# Nanobody substitutions against a bacterial N-acetyltransferase

The target is a bacterial N-acetyltransferase, or possibly one domain of it.

Target sequence: MAGSDPWVTLGRTFAQSLAIMQDPAREVFLAMVDGERVGFVVLWMAGPFSGYLQSLCLAPAWRGRGIGGAVLALAEAWVFERSPNVFLCVSSFNPDARRLYERAGYTLVGELPEFMVAGHSEYLFRKTRGPLSSVQG

Starting nanobody, numbered sequentially along the chain: QVQLVESGGGLVRTGGSLRLSCAASGSINGIFYWKWYRQAPGLQREWIATIGNKRVNMYASSVEGRFTGSRENEETVYLYLNNLEPEDTAVYYCEVVDTRTGESYWGQGTQVTVSS

Co-folded model of the target and the binder:
């Protein structure tokens, strides 16, 4: 979720803490336009859902300009060179984000009822280039 | 076939700056991502930047704030290296990746040496 702090969100901070406890394979990338920080990406490359897009956060001034899609594409390219899947979660109260990811080629894998917020689900989505056995990168 | 040539490396003192270039020759048709890597002696090659569309670039956190990439045109990209330190000494490589096929092309690298 994009909050008042363009570089950190509450949900991302929780997920980062959990990832550190499980595996140090977290990657943090900065998104820049003409030398200006516009956002960041956090990827988790280890564990059962290798290629997990933990956070994609844009500064408020840069939203609604197609920058998010460009950042997502770069993150996906980075992951797909190393692993065949990109996973992410979308909160049930964010149908616009869900439609965005569905148009970007993500498909629903499952639902995590009340995972983050009581009364709401997190939907697990995936974009894939095929099974692990057929991908070498 | 795409051929890449990196240039602009050299010897520089700590705190100095360099501009690296990567120029493609041959036919470049389509959408390509340009990437910068470096390899210090005895270490594995490290990804440091990807030059994306809409002037959006992505950087490894290890070089954030000091290195800036830009696209001059469809056949040339730059990497500006600022506030260089001895640990930045490495051969710097560019890679071009065809986003439709996954094919990649590499240059032969340009040496950057940072003296104390």
């Amino acid at each position: 979720m994009a909050g008042s702090d363009p570089w950190v969100t509450l949900g991302r901070t929780f997920a980062q803490s959990l990832a550190i406890m499980q595996d140090p394979a977290r990657e943090v990338f900065l998104a820049m336009v003409d030398g200006e920080r516009v956002g960041f990406v956090v990827l988790w490359m280890a564990g059962p859902f290798s290629g997990y897009l933990q956070s994609l956060c844009l500064a408020p001034a840069w939203r609604g300009r197609g920058i998010g899609g460009a950042v997502l594409a770069l993150a996906e390219a980075w992951v797909f060179e190393r692993s065949p899947n990109v996973f992410l979660c979308v909160s049930s109260f964010n149908p616009d984000a869900r439609r965005l990811y569905e148009r970007a080629g993500y498909t629903l894998v499952g639902e995590l009822p009340e995972f983050m917020v009581a009364g709401h689900s997190e939907y697990l989505f995936r974009k894939t280039r095929g099974p692990l056995s057929s991908v070498q990168g | 076939q795409v051929q890449l040539v990196e240039s602009g490396g050299g010897l520089v003192r700590t705190g100095g700056s360099l501009r690296l270039s990567c120029a493609a020759s041959g036919s470049i048709n389509g959408i390509f991502y340009w990437k910068w890597y470096r390899q210090a002696p005895g270490l594995q090659r490290e990804w440091i930047a990807t030059i994306g569309n809409k002037r959006v670039n992505m950087y490894a956190s290890s070089v954030e704030g000091r290195f800036t990439g830009s696209r001059e045109n469809e056949e040339t990209v730059y990497l500006y290296l600022n506030n260089l330190e001895p640990e930045d000494t490495a051969v710097y490589y560019c890679e071009v990746v065809d986003t439709r096929t996954g094919e990649s092309y590499w240059g032969q690298g340009t040496q950057v040496t940072v003296s104390s």

All structures and binding effects here are computed predictions, not measurements.

## Trial 1: Tyr33Phe and Lys35Arg

Together, these CDR1 substitutions have a large positive predicted effect, and the pair becomes the running best. Phe33 sheds tyrosine's hydroxyl but still rests against Leu74 and Ala77 on the target's helix. Arg35 keeps lysine's salt bridge to target Glu81 and also lies against Trp78, though near the like-charged Arg82. Binder Met58 trades target Ala75 for Ala31 and Val41. Neither substitution can be credited alone.

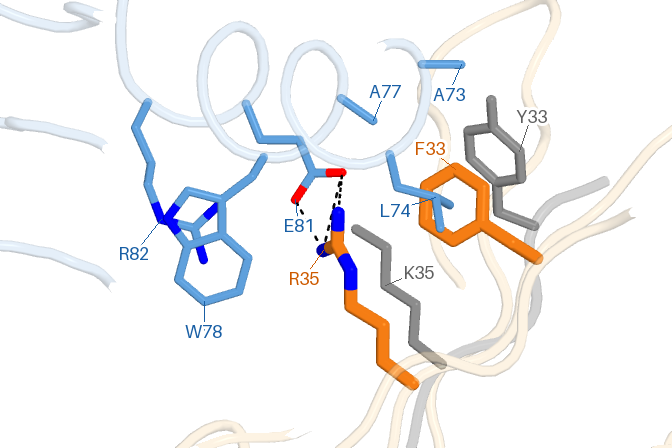
Tyr33Phe and Lys35Arg near target Leu74, Ala77, Trp78 and Glu81, with old side chains gray, new ones orange and target residues blue. Each close-up shows one of several predicted models, with close polar atoms joined by dashes; the description keeps to bonds found in a majority of the models.

## Trial 2: Arg35Leu

The predicted effect of Arg35Leu is strongly negative. The model cannot reliably place this variant on the target. Leucine is shorter and uncharged, so it probably cannot replace arginine's combination of a salt bridge to target Glu81 and contact with Trp78.

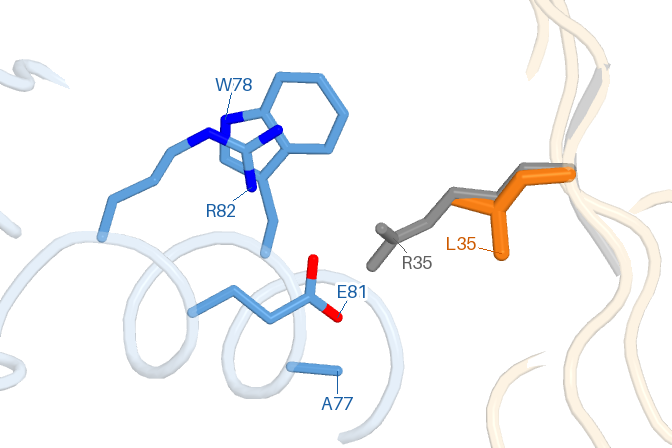
Arg35Leu laid onto the earlier design's pose, beside target Trp78, Glu81 and Arg82.

## Trial 3: Arg55Leu

In CDR2, Arg55Leu has a large negative predicted effect. Arginine lies against Asp34 in a target loop and forms a salt bridge with it. Leucine cannot make that bridge, but with no dependable pose for the variant, it is unclear whether the lost charge is the cause.

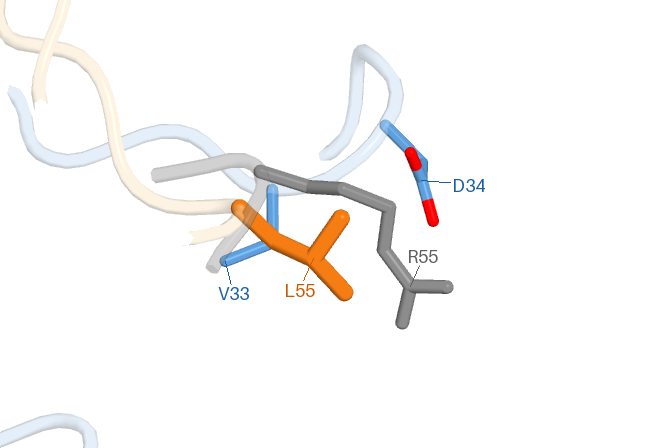
Arg55Leu beside target Val33 and Asp34.

## Trial 4: Asn53Asp

Asn53Asp is predicted to be essentially neutral, so the running best stands. Either side chain at this CDR2 position only grazes target Ala70, which may be why the added negative charge matters little.

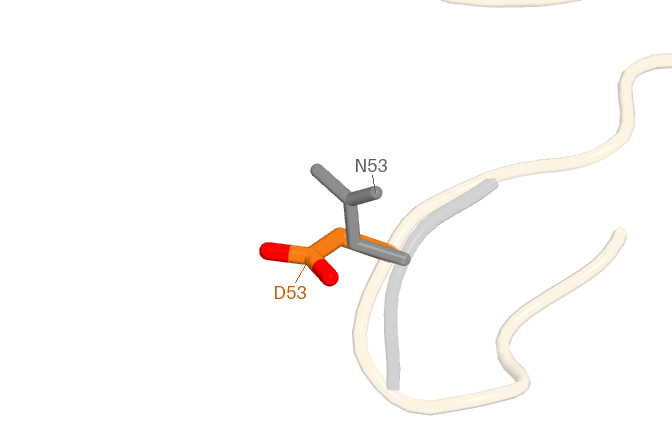
Asn53Asp, with no target residue close enough to be drawn.

## Trial 5: Arg55Ala and Tyr59Arg

For these two CDR2 substitutions, the predicted effect is strongly negative, and no trustworthy complex emerges. Alanine removes the side chain that pairs with target Asp34. Arg59 replaces a tyrosine that makes a backbone hydrogen bond with Leu30 on a target strand and leans on Met32. Either change could be responsible.

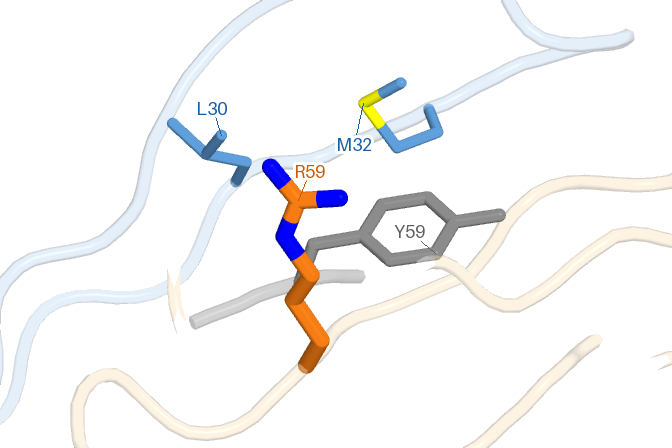
Tyr59Arg beside target Leu30 and Met32.

## Trial 6: Tyr59Arg and Val97Tyr

Combining Tyr59Arg with Val97Tyr in CDR3 gives a large negative predicted effect. The binding pose is uncertain. Tyr97 adds bulk where valine only brushes target Glu81. Arg59 is common to this trial and the previous one, suggesting that charge suits the nonpolar spot beside target Met32 poorly, though neither trial isolates it.

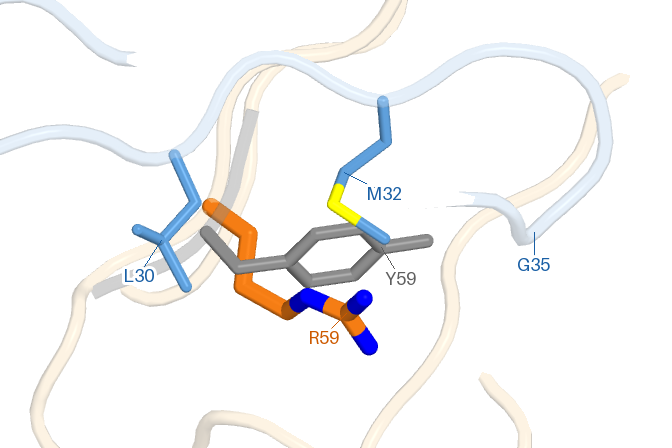
Tyr59Arg near target Leu30, Met32 and Gly35.

## Trial 7: Thr50Ile and Tyr59Ile

The predicted effect of this CDR2 pair is strongly negative. Ile50 keeps threonine's contact with target Leu74 and adds Trp78, while Ile59 preserves the backbone bond to Leu30 and the contact with Met32. Binder Met58 loses touch with target Ala31. These modest shifts do not explain so large a drop.

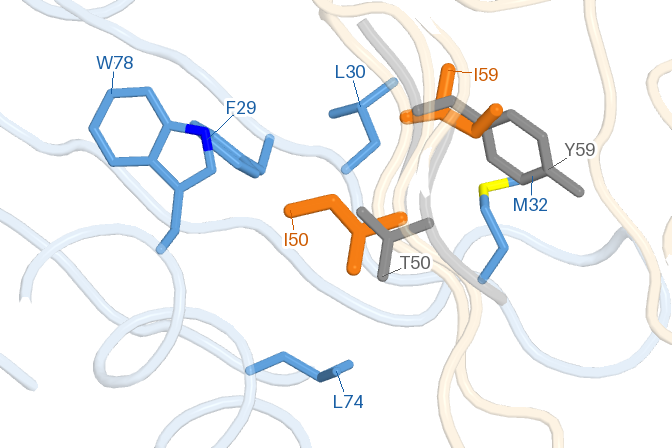
Thr50Ile and Tyr59Ile among target Phe29, Leu30, Met32, Leu74 and Trp78.

## Trial 8: Tyr59Leu

Tyr59Leu has a large positive predicted effect and joins the running best. Like tyrosine, leucine hydrogen-bonds through its backbone to target Leu30 and sits against Met32. The new contacts come from the nanobody's framework: Ser61 reaches target Leu30, and Glu64 reaches Arg37. A smaller side chain may let this stretch settle closer to the target's strands.

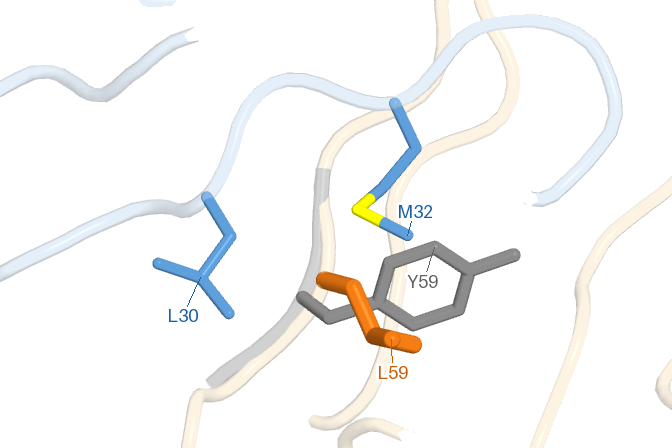
Tyr59Leu next to target Leu30 and Met32.

## Trial 9: Leu59Phe

With Leu59Phe, the predicted effect is sharply negative. The model no longer settles on a pose in place of the one that held leucine against target Met32. Since leucine also outperforms tyrosine, an aromatic ring plausibly fits this spot less well than a compact aliphatic side chain.

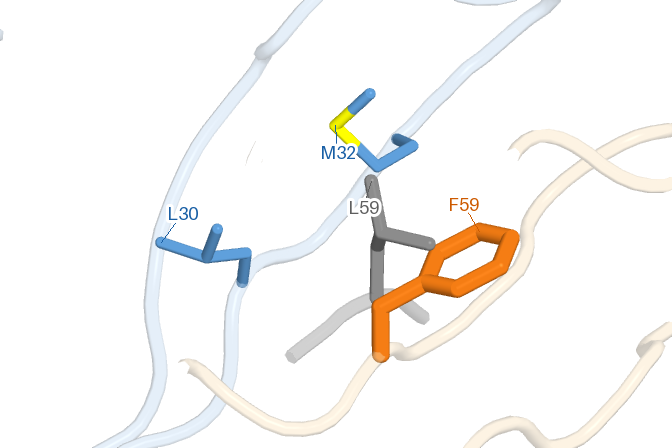
Leu59Phe alongside target Leu30 and Met32.

## Trial 10: Met58Leu

The predicted effect of Met58Leu in CDR2 is positive, and the substitution is carried forward. Methionine reaches between the target's strand and helix, touching Phe29, Ala31, Val41, Val71 and Leu74. Leucine keeps only Phe29, Ala31 and Leu74, so extra contacts cannot explain the gain. Its less flexible, branched shape may simply fit this hydrophobic groove better.

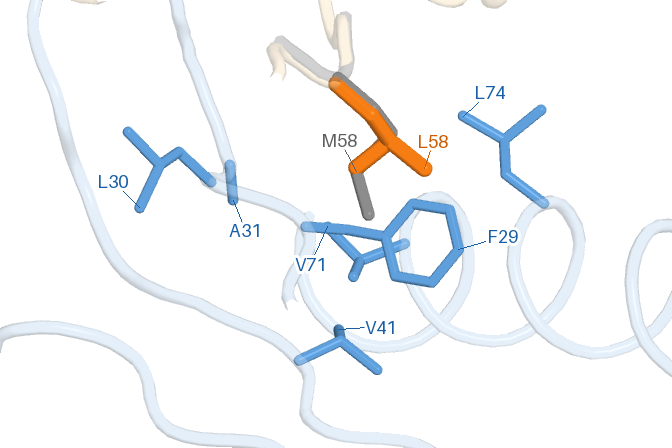
Met58Leu among target Phe29, Ala31, Val41, Val71 and Leu74.

## Trial 11: Leu58Gly

Leu58Gly yields a large negative predicted effect. No reliable pose is found. Glycine has no side chain to fill the space between target Phe29, Ala31 and Leu74, and it may also loosen a stretch flanked by backbone hydrogen bonds to the target.

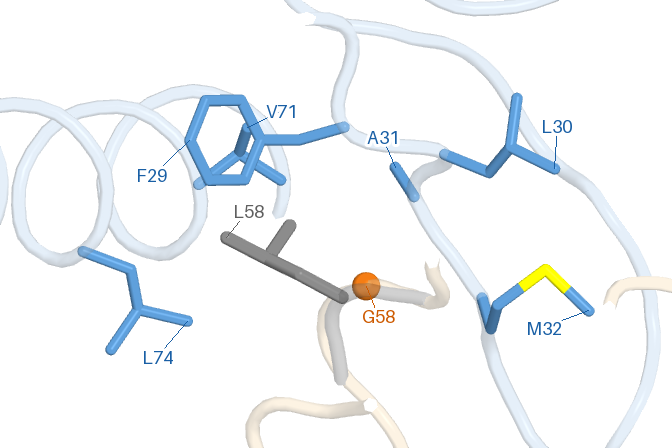
Leu58Gly laid onto the earlier design's pose, near target Phe29, Ala31 and Leu74.

## Trial 12: Val97Thr

For Val97Thr, the predicted effect is negative. Threonine is similar in size to valine but polar, and it makes fuller contact with target Glu81. Meanwhile, binder Thr50 loses its contact with target Leu74, hinting that a gain at the edge disturbs hydrophobic packing nearer the center.

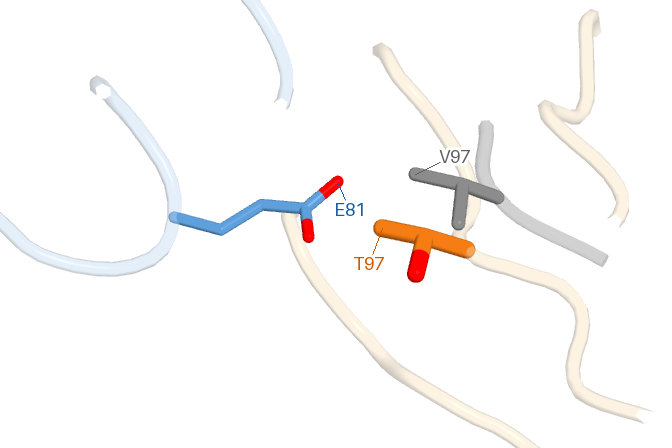
Val97Thr beside target Glu81.

## Trial 13: Leu59Ile

Leu59Ile has a negligible predicted effect, and leucine stays. Isoleucine keeps the backbone bond to target Leu30 and the contact with Met32, and also nestles against Leu30. This tolerance casts suspicion on Thr50Ile in trial 7, although the surrounding design has changed since then.

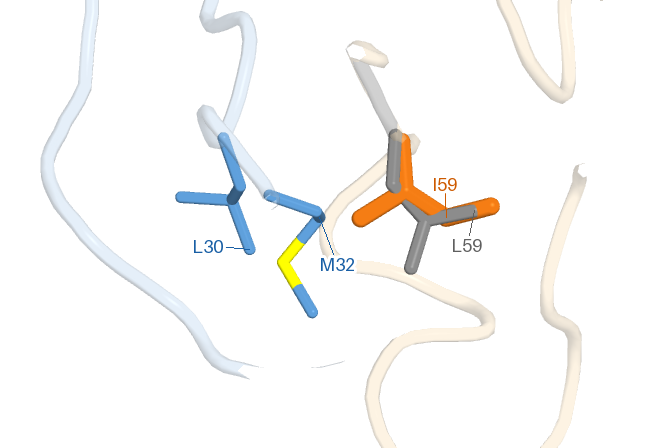
Leu59Ile beside target Leu30 and Met32.

## Trial 14: Arg55Pro

The predicted effect of Arg55Pro is about neutral, so it is not kept. The salt bridge to target Asp34 disappears, and proline only skims Met32 and Val33. Binder Lys54 now meets target Ala70, and Val56 gains Ala31 and Val33, which may compensate.

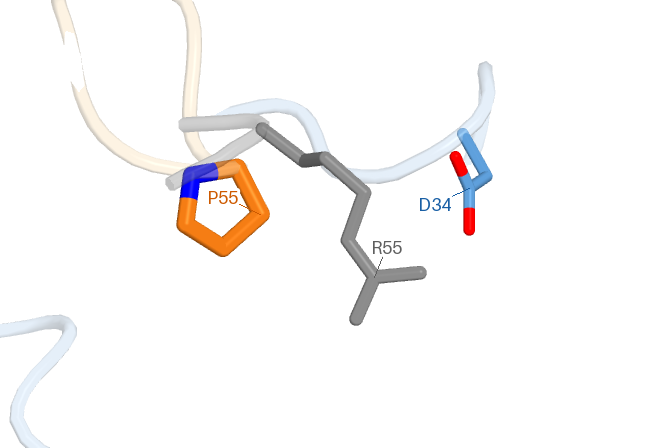
Arg55Pro near target Asp34.

## Trial 15: Arg55Asp

Reversing the charge with Arg55Asp makes little predicted difference, and arginine is retained. Aspartate has only glancing contact with target Met32, Val33 and Asp34, so the salt bridge appears dispensable in this design. The setback with leucine in trial 3 may reflect that particular side chain, or an earlier design that lacked Leu58 and Leu59.

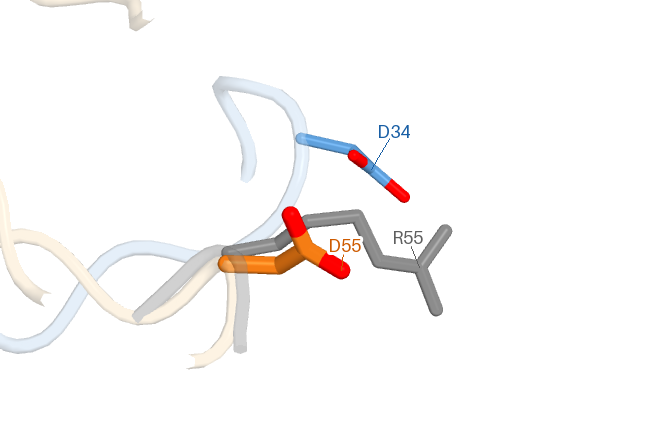
Arg55Asp near target Asp34.

## Trial 16: Leu58Arg

Leu58Arg has a strongly negative predicted effect. The model cannot dock the variant with any certainty. A long, charged side chain would have to occupy leucine's place among target Phe29, Ala31 and Leu74, where burying a charge is probably costly.

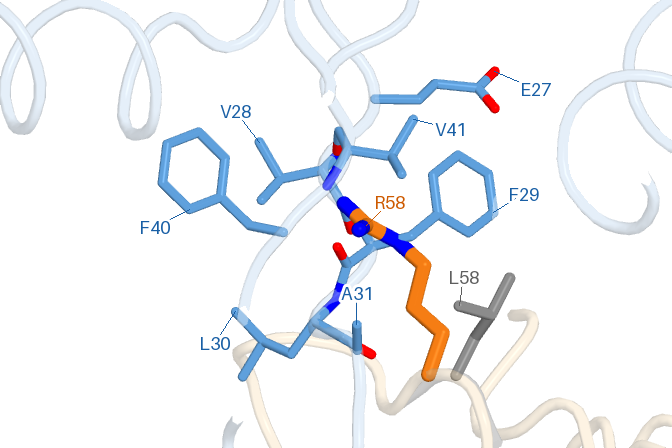
Leu58Arg laid onto the earlier design's pose, near target Phe29, Leu30, Ala31 and Val41.

## What the predictions favor

The best design overall comes from trial 10 and carries Tyr33Phe, Lys35Arg, Met58Leu and Tyr59Leu. Its predicted binding is far better than the starting nanobody's, and its interface is modelled with confidence.

Final sequence: QVQLVESGGGLVRTGGSLRLSCAASGSINGIFFWRWYRQAPGLQREWIATIGNKRVNLLASSVEGRFTGSRENEETVYLYLNNLEPEDTAVYYCEVVDTRTGESYWGQGTQVTVSS

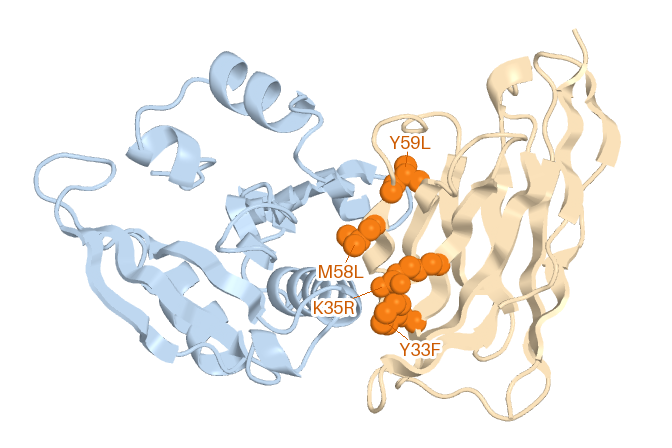
The whole final complex, with the target pale blue, the binder pale orange and side chains that differ from the start as orange spheres.

The predictions favor a binder that runs along the target's strand and covers the neighboring helix. Binder Asn57 and Leu59 make backbone hydrogen bonds to target Met32 and Leu30. Position 58 does best with leucine in the groove between target Phe29, Ala31 and Leu74, and position 59 with leucine or isoleucine against Met32.

On the helix, the favored pairing is binder Phe33 against target Leu74 and Ala77, with Arg35 reaching Trp78 and Glu81. Binder Trp47, Val56 and Glu64 also contribute contacts, the last a salt bridge to target Arg37, but are never varied. Binder position 53 accepts aspartate, and position 55 accepts proline or aspartate in the final design.

Among binder changes, the predictions argue against glycine or arginine at 58, aromatic rings at 59, leucine at 35, threonine at 97 and, at least in the earlier design, leucine at 55. Arg59, Ile50, Ala55 and Tyr97 are suspect too, but appear only in combinations.